# Shaping a minibinder against FliS

The starting design is a 79-residue minibinder that rests two helices against FliS, a flagellar secretion chaperone from the Cyanobacteriota/Melainabacteria group.

Target sequence: MNQAVFNPYAQYQEAQYETAPRERLLLMLFDGLIRFNNAAIMAMQAKDNQKAHDCCLKVENILVELMATLNFDANKEVAQNLFDLYEFLQRQTVQANVKKDPAILNKIHHFYVDLKETWSQAARNIAIEKKRATA

Starting binder: MSPEKVQGMIDNLKKLLKEDPKNAEFHRRLAKMVLPRVKILIEDNKGDKKKVKKYKKQKDELEDLIDELSEQAEKNARQ

The predicted pose of the binder on its target:
């Protein structure tokens, strides 16, 4: 019988200076990606180039943090796929910002929603399994 | 993102299905995030017929893999 709890959050390193669970930190980063990508789209549509630039940089900085915190020792194949996704999203965001083209950001917005949904479900599954283990 | 890198992503997902089938639902969600990236690559490379042909073949391969992952995830949910 397999007693191990599947924890895909092991693909990310613990925060060095925080005691907050990495699950909460990661979901906050995905929320930031959703918020700032939407704000960048709106700023580009409004021709507010400075706001668009600032929001794209926030998206890019979050993506760099996500890549930097990956733990390739936990599951190399999962970590590599996530790294490649974040790198792709960063390149798309850079291109959108240079061109001020909101269509590029619209095409990739669903990745941020899908990431949040995927990791939210993982957090729920972990919480359910913890309750069963303490029963 | 080159066709070689796309193939690496697909091969990694195939390895995950083979070696870690109990977590197929999570791997299916990862695979479903690769597919739209391949569709964007097809659109962005319309002027390069060789690349488009490779990406379209990879798109089909990935769709088949997603179906396999879905079948495994359903099997896991039943037992």
């Amino acid at each position: 019988m397999n007693q191990a709890v599947f924890n895909p959050y092991a693909q990310y390193q613990e925060a060095q200076y925080e005691t907050a669970p990495r699950e909460r930190l990661l979901l906050m980063l995905f929320d930031g990606l959703i918020r700032f990508n939407n704000a960048a789209i709106m700023a580009m549509q409004a021709k507010d180039n400075q706001k668009a630039h600032d929001c794209c940089l926030k998206v890019e900085n979050i993506l760099v943090e996500l890549m930097a915190t990956l733990n390739f020792d936990a599951n190399k194949e999962v970590a590599q796929n996530l790294f490649d996704l974040y790198e792709f999203l960063q390149r798309q965001t850079v291109q959108a910002n240079v061109k001020k083209d909101p269509a590029i950001l619209n095409k990739i917005h669903h990745f941020y929603v899908d990431l949040k949904e995927t990791w939210s479900q993982a957090a729920r599954n972990i919480a359910i399994e913890k309750k069963r283990a303490t029963a | 993102m080159s066709p070689e890198k796309v193939q690496g992503m697909i091969d990694n997902l195939k390895k995950l299905l083979k070696e870690d089938p109990k977590n197929a639902e999570f791997h299916r969600r990862l695979a479903k995030m690769v597919l739209p990236r391949v569709k964007i690559l097809i659109e962005d490379n319309k002027g390069d017929k060789k690349k488009v042909k490779k990406y379209k073949k990879q798109k089909d391969e990935l769709e088949d893999l997603i179906d396999e992952l879905s079948e495994q995830a359903e099997k896991n949910a039943r037992q």

Binder helix 1 runs along the target's E77, V78 and D84, with salt bridges from K5 and K15. Helix 2 lays F26, L30, M33, P36, R37 and I40 across a largely nonpolar target surface that includes F6, F88, F111 and W119.

Every structure and change in binding here is computed, not measured. Each step makes substitutions in the incumbent, the best design so far, and is compared with it.

## Step 1: M9Q

Problem: What does M9Q do to predicted affinity?

Solution: It leaves it about the same, so the start remains the incumbent. Glutamine in helix 1 touches the target's D84, as methionine does. Binder N12 gains a hydrogen bond to target N81 while binder F26 loses target V78, changes that may offset each other.

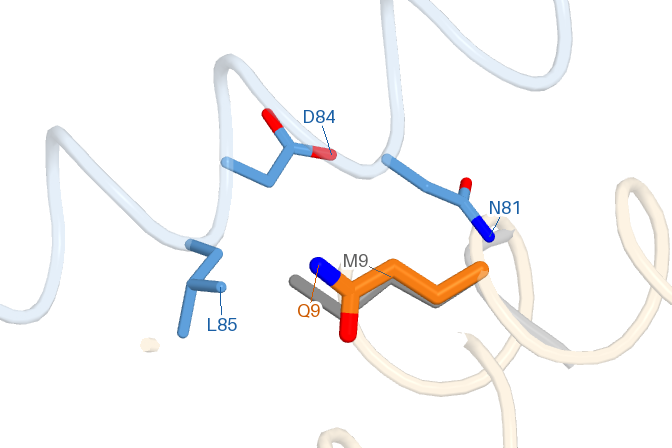
M9Q beside target N81, D84 and L85, with the old side chain gray, the new one orange and target residues blue. Dashes in these pictures mark polar contacts in a single prediction; a bond that most other predictions lack is treated as absent in the text.

## Step 2: N23F + F26N + L30F

Problem: What is the expected binding outcome of N23F + F26N + L30F?

Solution: Probably much diminished binding, with no reliable placement on the target. In the incumbent, loop residue N23 touches target F6, while F26 and L30 in helix 2 meet target V78. Losing the F26 ring is a plausible cause, though the substitutions are not separated.

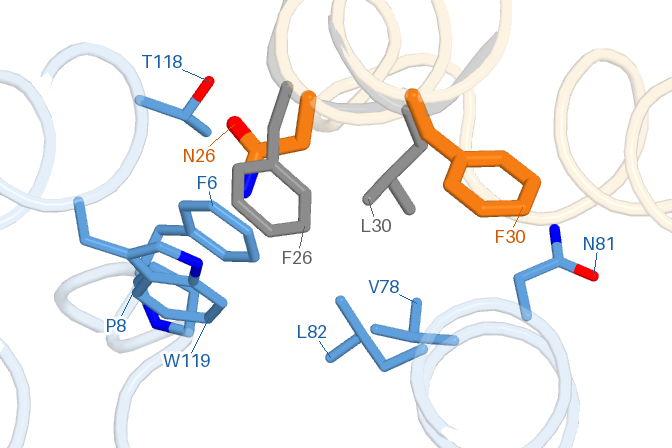
F26N and L30F laid onto the earlier pose, near target F6, V78 and W119.

## Step 3: F26Q

Problem: How does F26Q rate as a modification?

Solution: Very harmful in the prediction, which no longer settles on a pose. Binder F26 nestles among the target's F6, P8, V78, T118 and W119. A polar amide probably cannot replace an aromatic ring in such greasy surroundings, which also fits step 2.

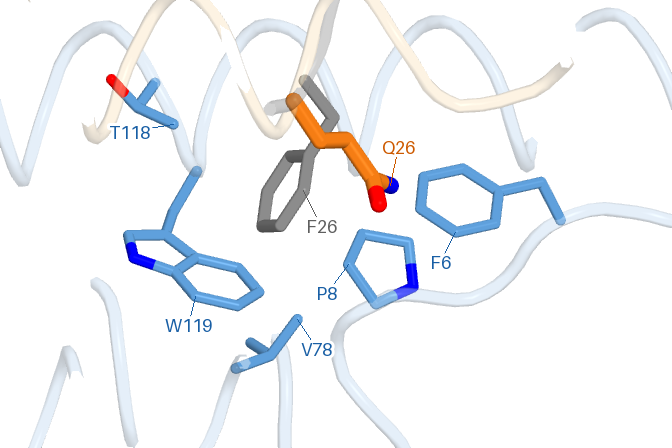
F26Q laid onto the earlier pose, among target F6, P8, V78, T118 and W119.

## Step 4: N12K + K15R + N23D

Problem: Would N12K + K15R + N23D tighten or loosen the modelled grip?

Solution: Loosen it greatly, leaving the pose uncertain. N12 and K15 in helix 1 contact target E77, and loop residue N23 contacts target F6. Extra positive charge would seem to suit a glutamate, so the old contacts offer no clear explanation.

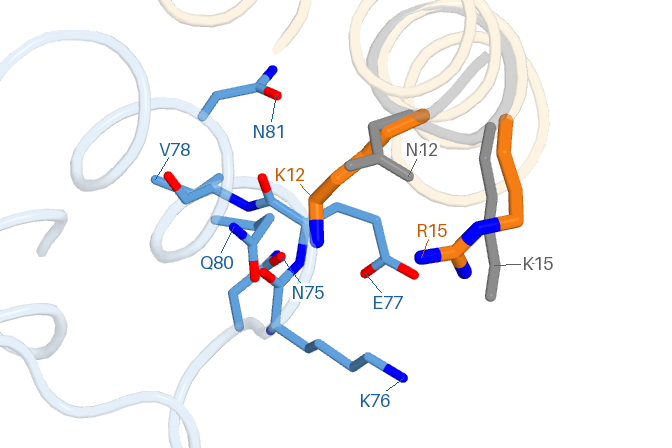
N12K and K15R laid onto the earlier pose, near target E77 and N81.

## Step 5: L13M + M33D + I40L

Problem: After L13M + M33D + I40L, is the binder expected to bind more or less avidly?

Solution: Far less avidly, with no dependable pose. L13 in helix 1 grazes target N81. In helix 2, I40 meets target F88, and M33 lies against target F111, D114, L115 and T118. Aspartate amid nonpolar groups and beside another acid is the likeliest culprit, but is not tested alone.

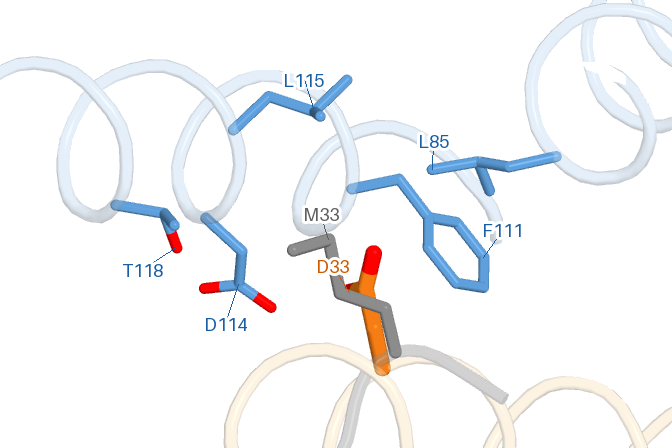
M33D laid onto the earlier pose, near target F111, D114 and L115.

## Step 6: E19R

Problem: Is predicted binding better after E19R, or not?

Solution: Not; it is far worse, and the binder cannot be placed with confidence. E19 in helix 1 has no lasting contact with the target, so the contacts do not explain this result.

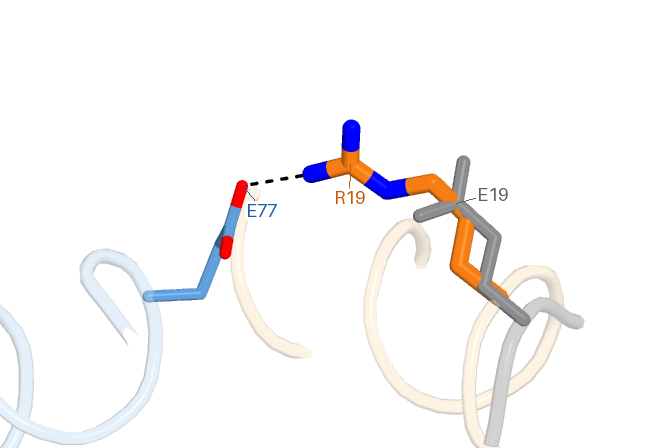
E19R shown with target E77.

## Step 7: L13N + N23M + P36Y

Problem: What does L13N + N23M + P36Y do to computed affinity?

Solution: It reduces it sharply, and no clear pose emerges. Binder L13 brushes target N81, N23 touches target F6, and P36 in helix 2 fits against target H110 and F111. Tyrosine may crowd that spot, or asparagine at 13 may weaken the binder's own core.

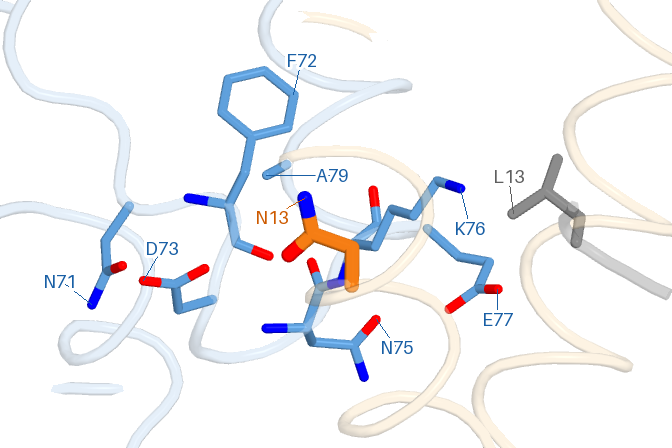
L13N laid onto the earlier pose, with target N75, K76 and E77.

## Step 8: K5V

Problem: What binding outcome is expected from K5V?

Solution: Probably diminished binding. K5 in helix 1 forms salt bridges with target D84 and E87, despite lying near the positive target R91. Valine only skims D84, and binder E43 also loses its bridge to target K107. New hydrogen bonds to target N81 apparently fail to compensate in this design.

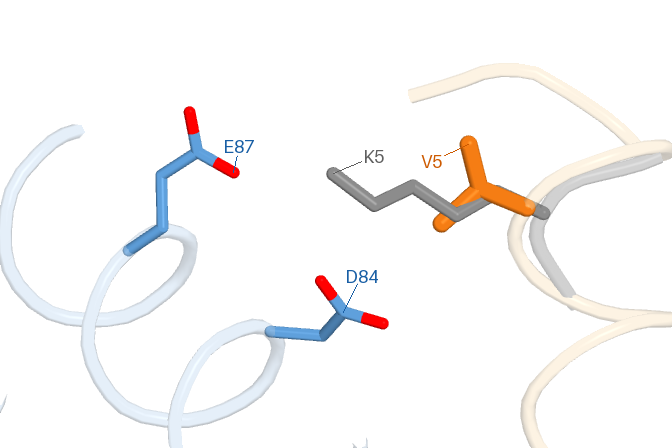
K5V beside target D84 and E87.

## Step 9: R29N

Problem: How does R29N rate for binding?

Solution: Neutral, by prediction, and it is not kept. Asparagine in helix 2 preserves arginine's contact with target T118, although binder I40 loses target F88. Arginine makes no salt bridge here, which may be why its charge is dispensable.

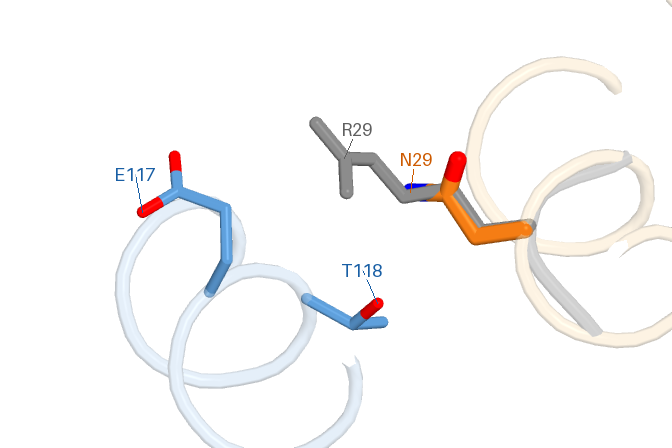
R29N beside target E117 and T118.

## Step 10: K5V + M9Q + H27Y

Problem: Would K5V + M9Q + H27Y tighten or loosen the predicted grip?

Solution: Tighten it, and this becomes the incumbent. Binder V5 gives up lysine's salt bridges but rests against target D84. Q9 keeps that same neighbor and adds contact with target N81, including a backbone hydrogen bond; binder N12 also bonds to N81. In helix 2, H27 grazes target V78, while Y27 also brushes target F6 and N75.

K5V alone is predicted to hurt and M9Q alone to change little, so the gain may come from tyrosine or from the combination.

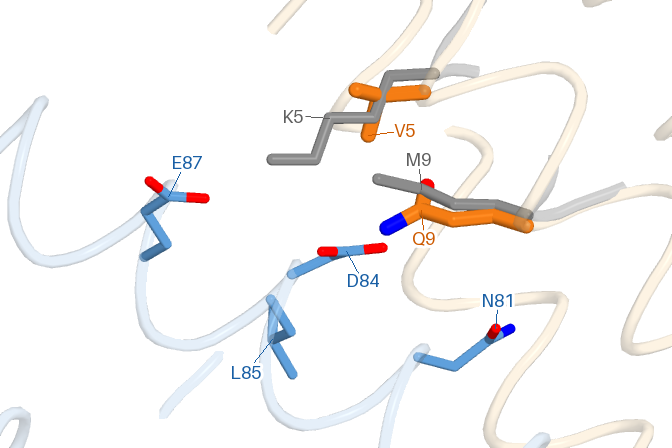
M9Q and K5V near target N81, D84 and E87.

## Step 11: Q9Y + N12R + P36D

Problem: After Q9Y + N12R + P36D, does the modelled binder hold on more or less avidly?

Solution: Less avidly, and its pose shifts. Binder Q9 and N12 lose their hydrogen bonds to target N81, and position 36 leaves target H110 and F111. None of the replacements finds a stable partner, and binder K15 and L16 come away from target E77. Larger side chains may fit poorly around N81, though D36 could share the blame.

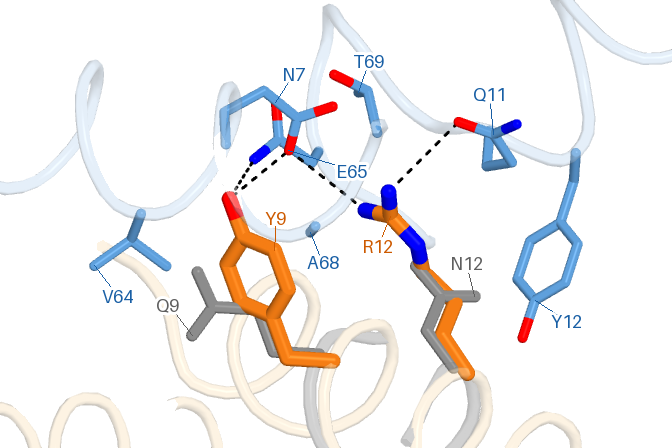
Q9Y and N12R with the old binder laid onto the new pose, near target Q11, Y12 and E65.

## Step 12: E19R

Problem: Is computed binding better after E19R in the current incumbent?

Solution: Not better; it is about the same, and E19 stays. Arginine forms a salt bridge with target E77 where glutamate has no partner. Exposed bridges often add little because water competes for both charges. The contacts do not explain the contrast with step 6.

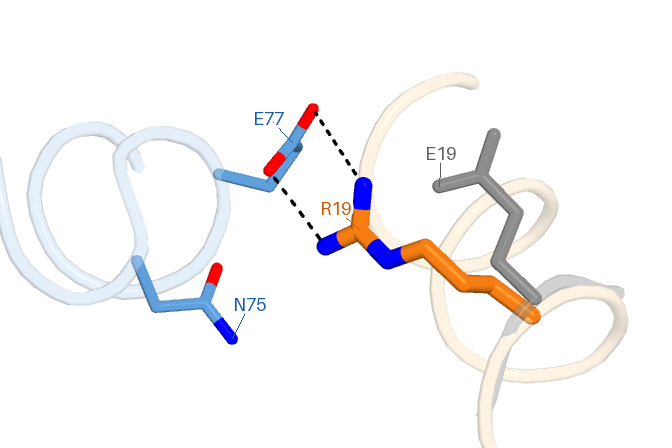
E19R near target N75 and E77.

## Step 13: L13H + K15R + L30F

Problem: What does L13H + K15R + L30F do to predicted affinity?

Solution: It reduces it greatly. Binder H13 touches target N81 more fully than leucine, and R15 keeps the bridge to target E77. F30 trades target V78 for L82, T118 and W119. Binder Q9 rearranges its hydrogen bonds, and E43 loses target K107. The added bulk may disturb the fit, so new contacts need not mean a better design.

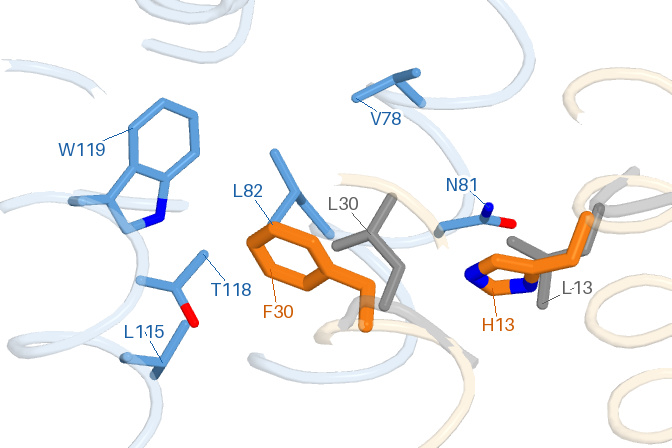
L30F and L13H near target V78, N81, L82 and W119.

## Step 14: R37E

Problem: What is the expected effect of R37E?

Solution: Probably much weaker binding, with no trustworthy pose. R37 in helix 2 lies against target L85, F88 and F111. Arginine's long hydrocarbon stem may be tolerated there, whereas glutamate would bring a negative charge close to nonpolar residues and target D84.

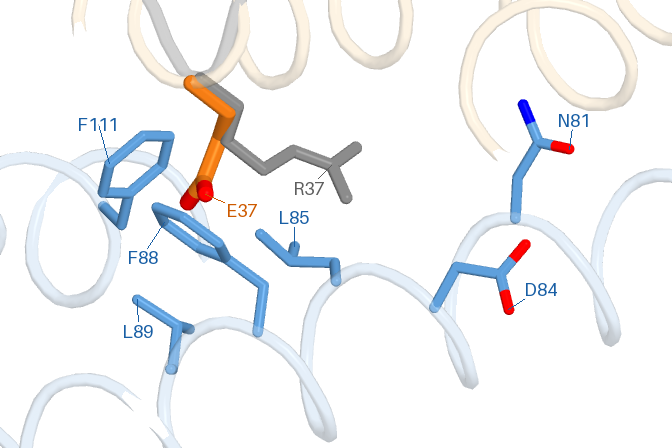
R37E laid onto the earlier pose, near target D84, L85, F88 and F111.

## Step 15: N23F + L30N + P36S

Problem: How does N23F + L30N + P36S rate as a modification?

Solution: Very harmful, according to the prediction. Binder F23 keeps target F6 and adds target N2. However, N30 loses target V78 and only grazes L82, while S36 keeps target F111 but loses H110. Thinner nonpolar packing along helix 2 may outweigh the gain in the loop.

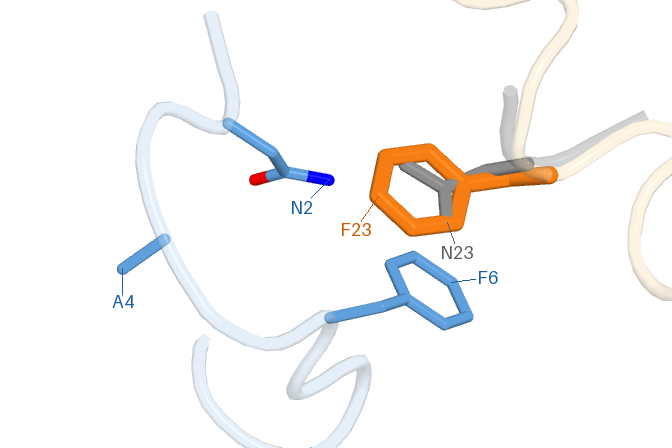
N23F near target N2, A4 and F6.

## Step 16: L13Q + L30I + M33K

Problem: Would L13Q + L30I + M33K tighten or loosen the computed grip?

Solution: Loosen it severely, leaving no credible pose. In the incumbent, L13 skims target N81, L30 meets target V78, and M33 contacts target F111, D114 and L115. Lysine might pair with D114, but burying its charge could be costly, as with aspartate in step 5. The other substitutions may contribute.

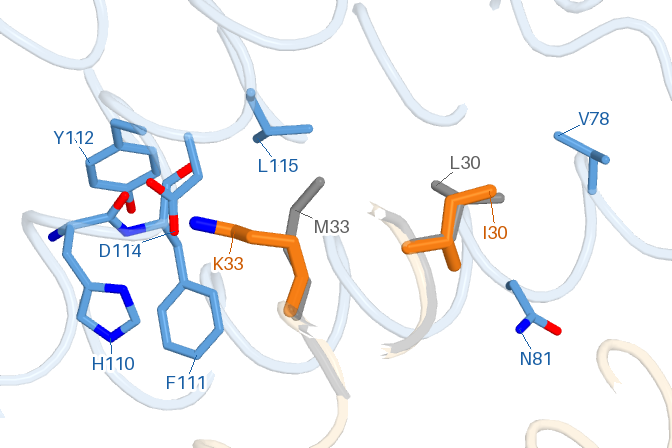
M33K and L30I laid onto the earlier pose, near target V78, F111, D114 and L115.

## Step 17: Q9L + L30Y + P36N

Problem: After Q9L + L30Y + P36N, is binding expected to be more or less avid?

Solution: Far less avid, and the placement is unreliable. Binder L9 lacks the amide that suits target N81, Y30 is bulkier than the leucine against target V78, and N36 puts a polar group where proline meets target H110 and F111. Any of these could be responsible.

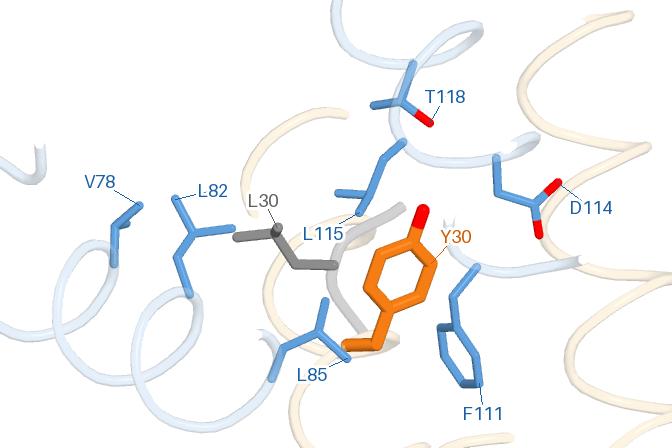
L30Y near target V78, L82 and L115.

## Step 18: R37V

Problem: Is predicted binding better after R37V, or not?

Solution: Far better, and this becomes the incumbent. Binder V37 keeps target F88 and F111 while giving up L85. Binder M1 now reaches target D84 and F88, and Q9 bonds to the backbone of target N81, although M33 loses target F111. Together with step 14, this suggests that the aromatic patch prefers a compact, uncharged side chain.

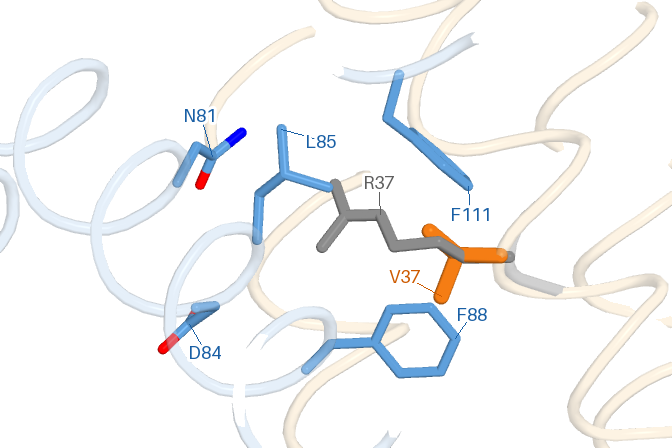
R37V near target L85, F88 and F111.

## Step 19: E19R

Problem: What does E19R do to predicted affinity with V37 in place?

Solution: It leaves it about the same, and the incumbent stands. Arginine in helix 1 adds a hydrogen bond to target N75 and a salt bridge to target E77, where glutamate has neither. Binder K15 already pairs with E77, which may limit the benefit.

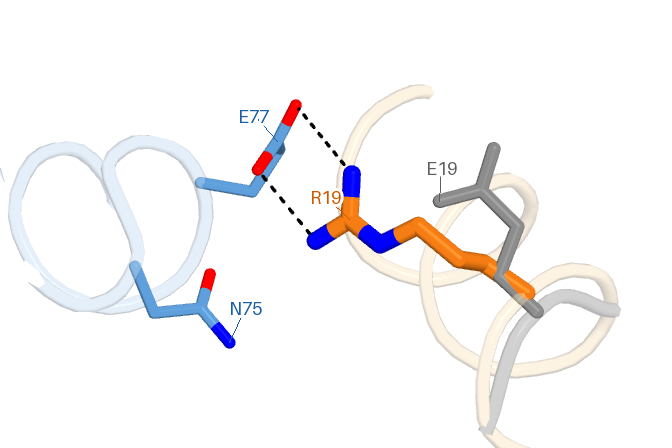
E19R beside target N75 and E77.

## The final design and what FliS wants

The best design comes from step 18 and carries K5V + M9Q + H27Y + R37V. It is predicted to bind far better than the start, with a confidently modelled interface.

Final binder: MSPEVVQGQIDNLKKLLKEDPKNAEFYRRLAKMVLPVVKILIEDNKGDKKKVKKYKKQKDELEDLIDELSEQAEKNARQ

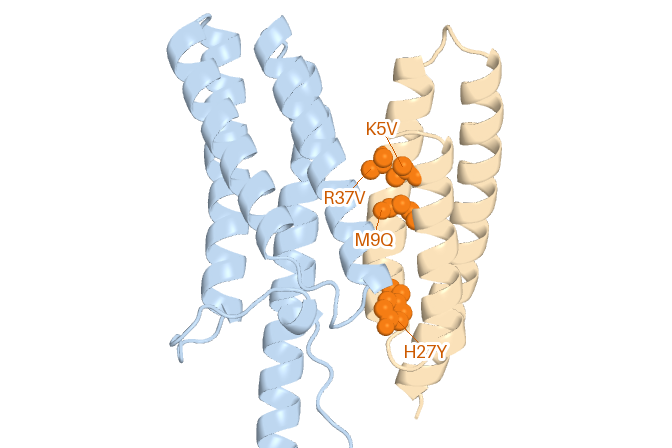
The final complex, with the target pale blue, the binder pale orange and side chains that differ from the start as orange spheres.

The predictions favor a nonpolar face on binder helix 2. The clearest evidence is for an aromatic ring at 26, against target F6, P8 and W119, and for compact valine at 37, against target F88 and F111. Binder L30, M33 and P36 also seem worth keeping: every variant that replaces them fares worse, though always alongside other substitutions.

On helix 1, the predictions favor amides at 9 and 12 around target N81, with K15 paired to target E77. Valine at 5 is favored only in company with Q9 and Y27. Position 29 tolerates asparagine, and arginine at 19 brings no predicted gain.

The changes to avoid, by these predictions, are a polar side chain at 26 and an acid at 37. More tentatively, they also discourage charge at 33 and extra bulk at 30.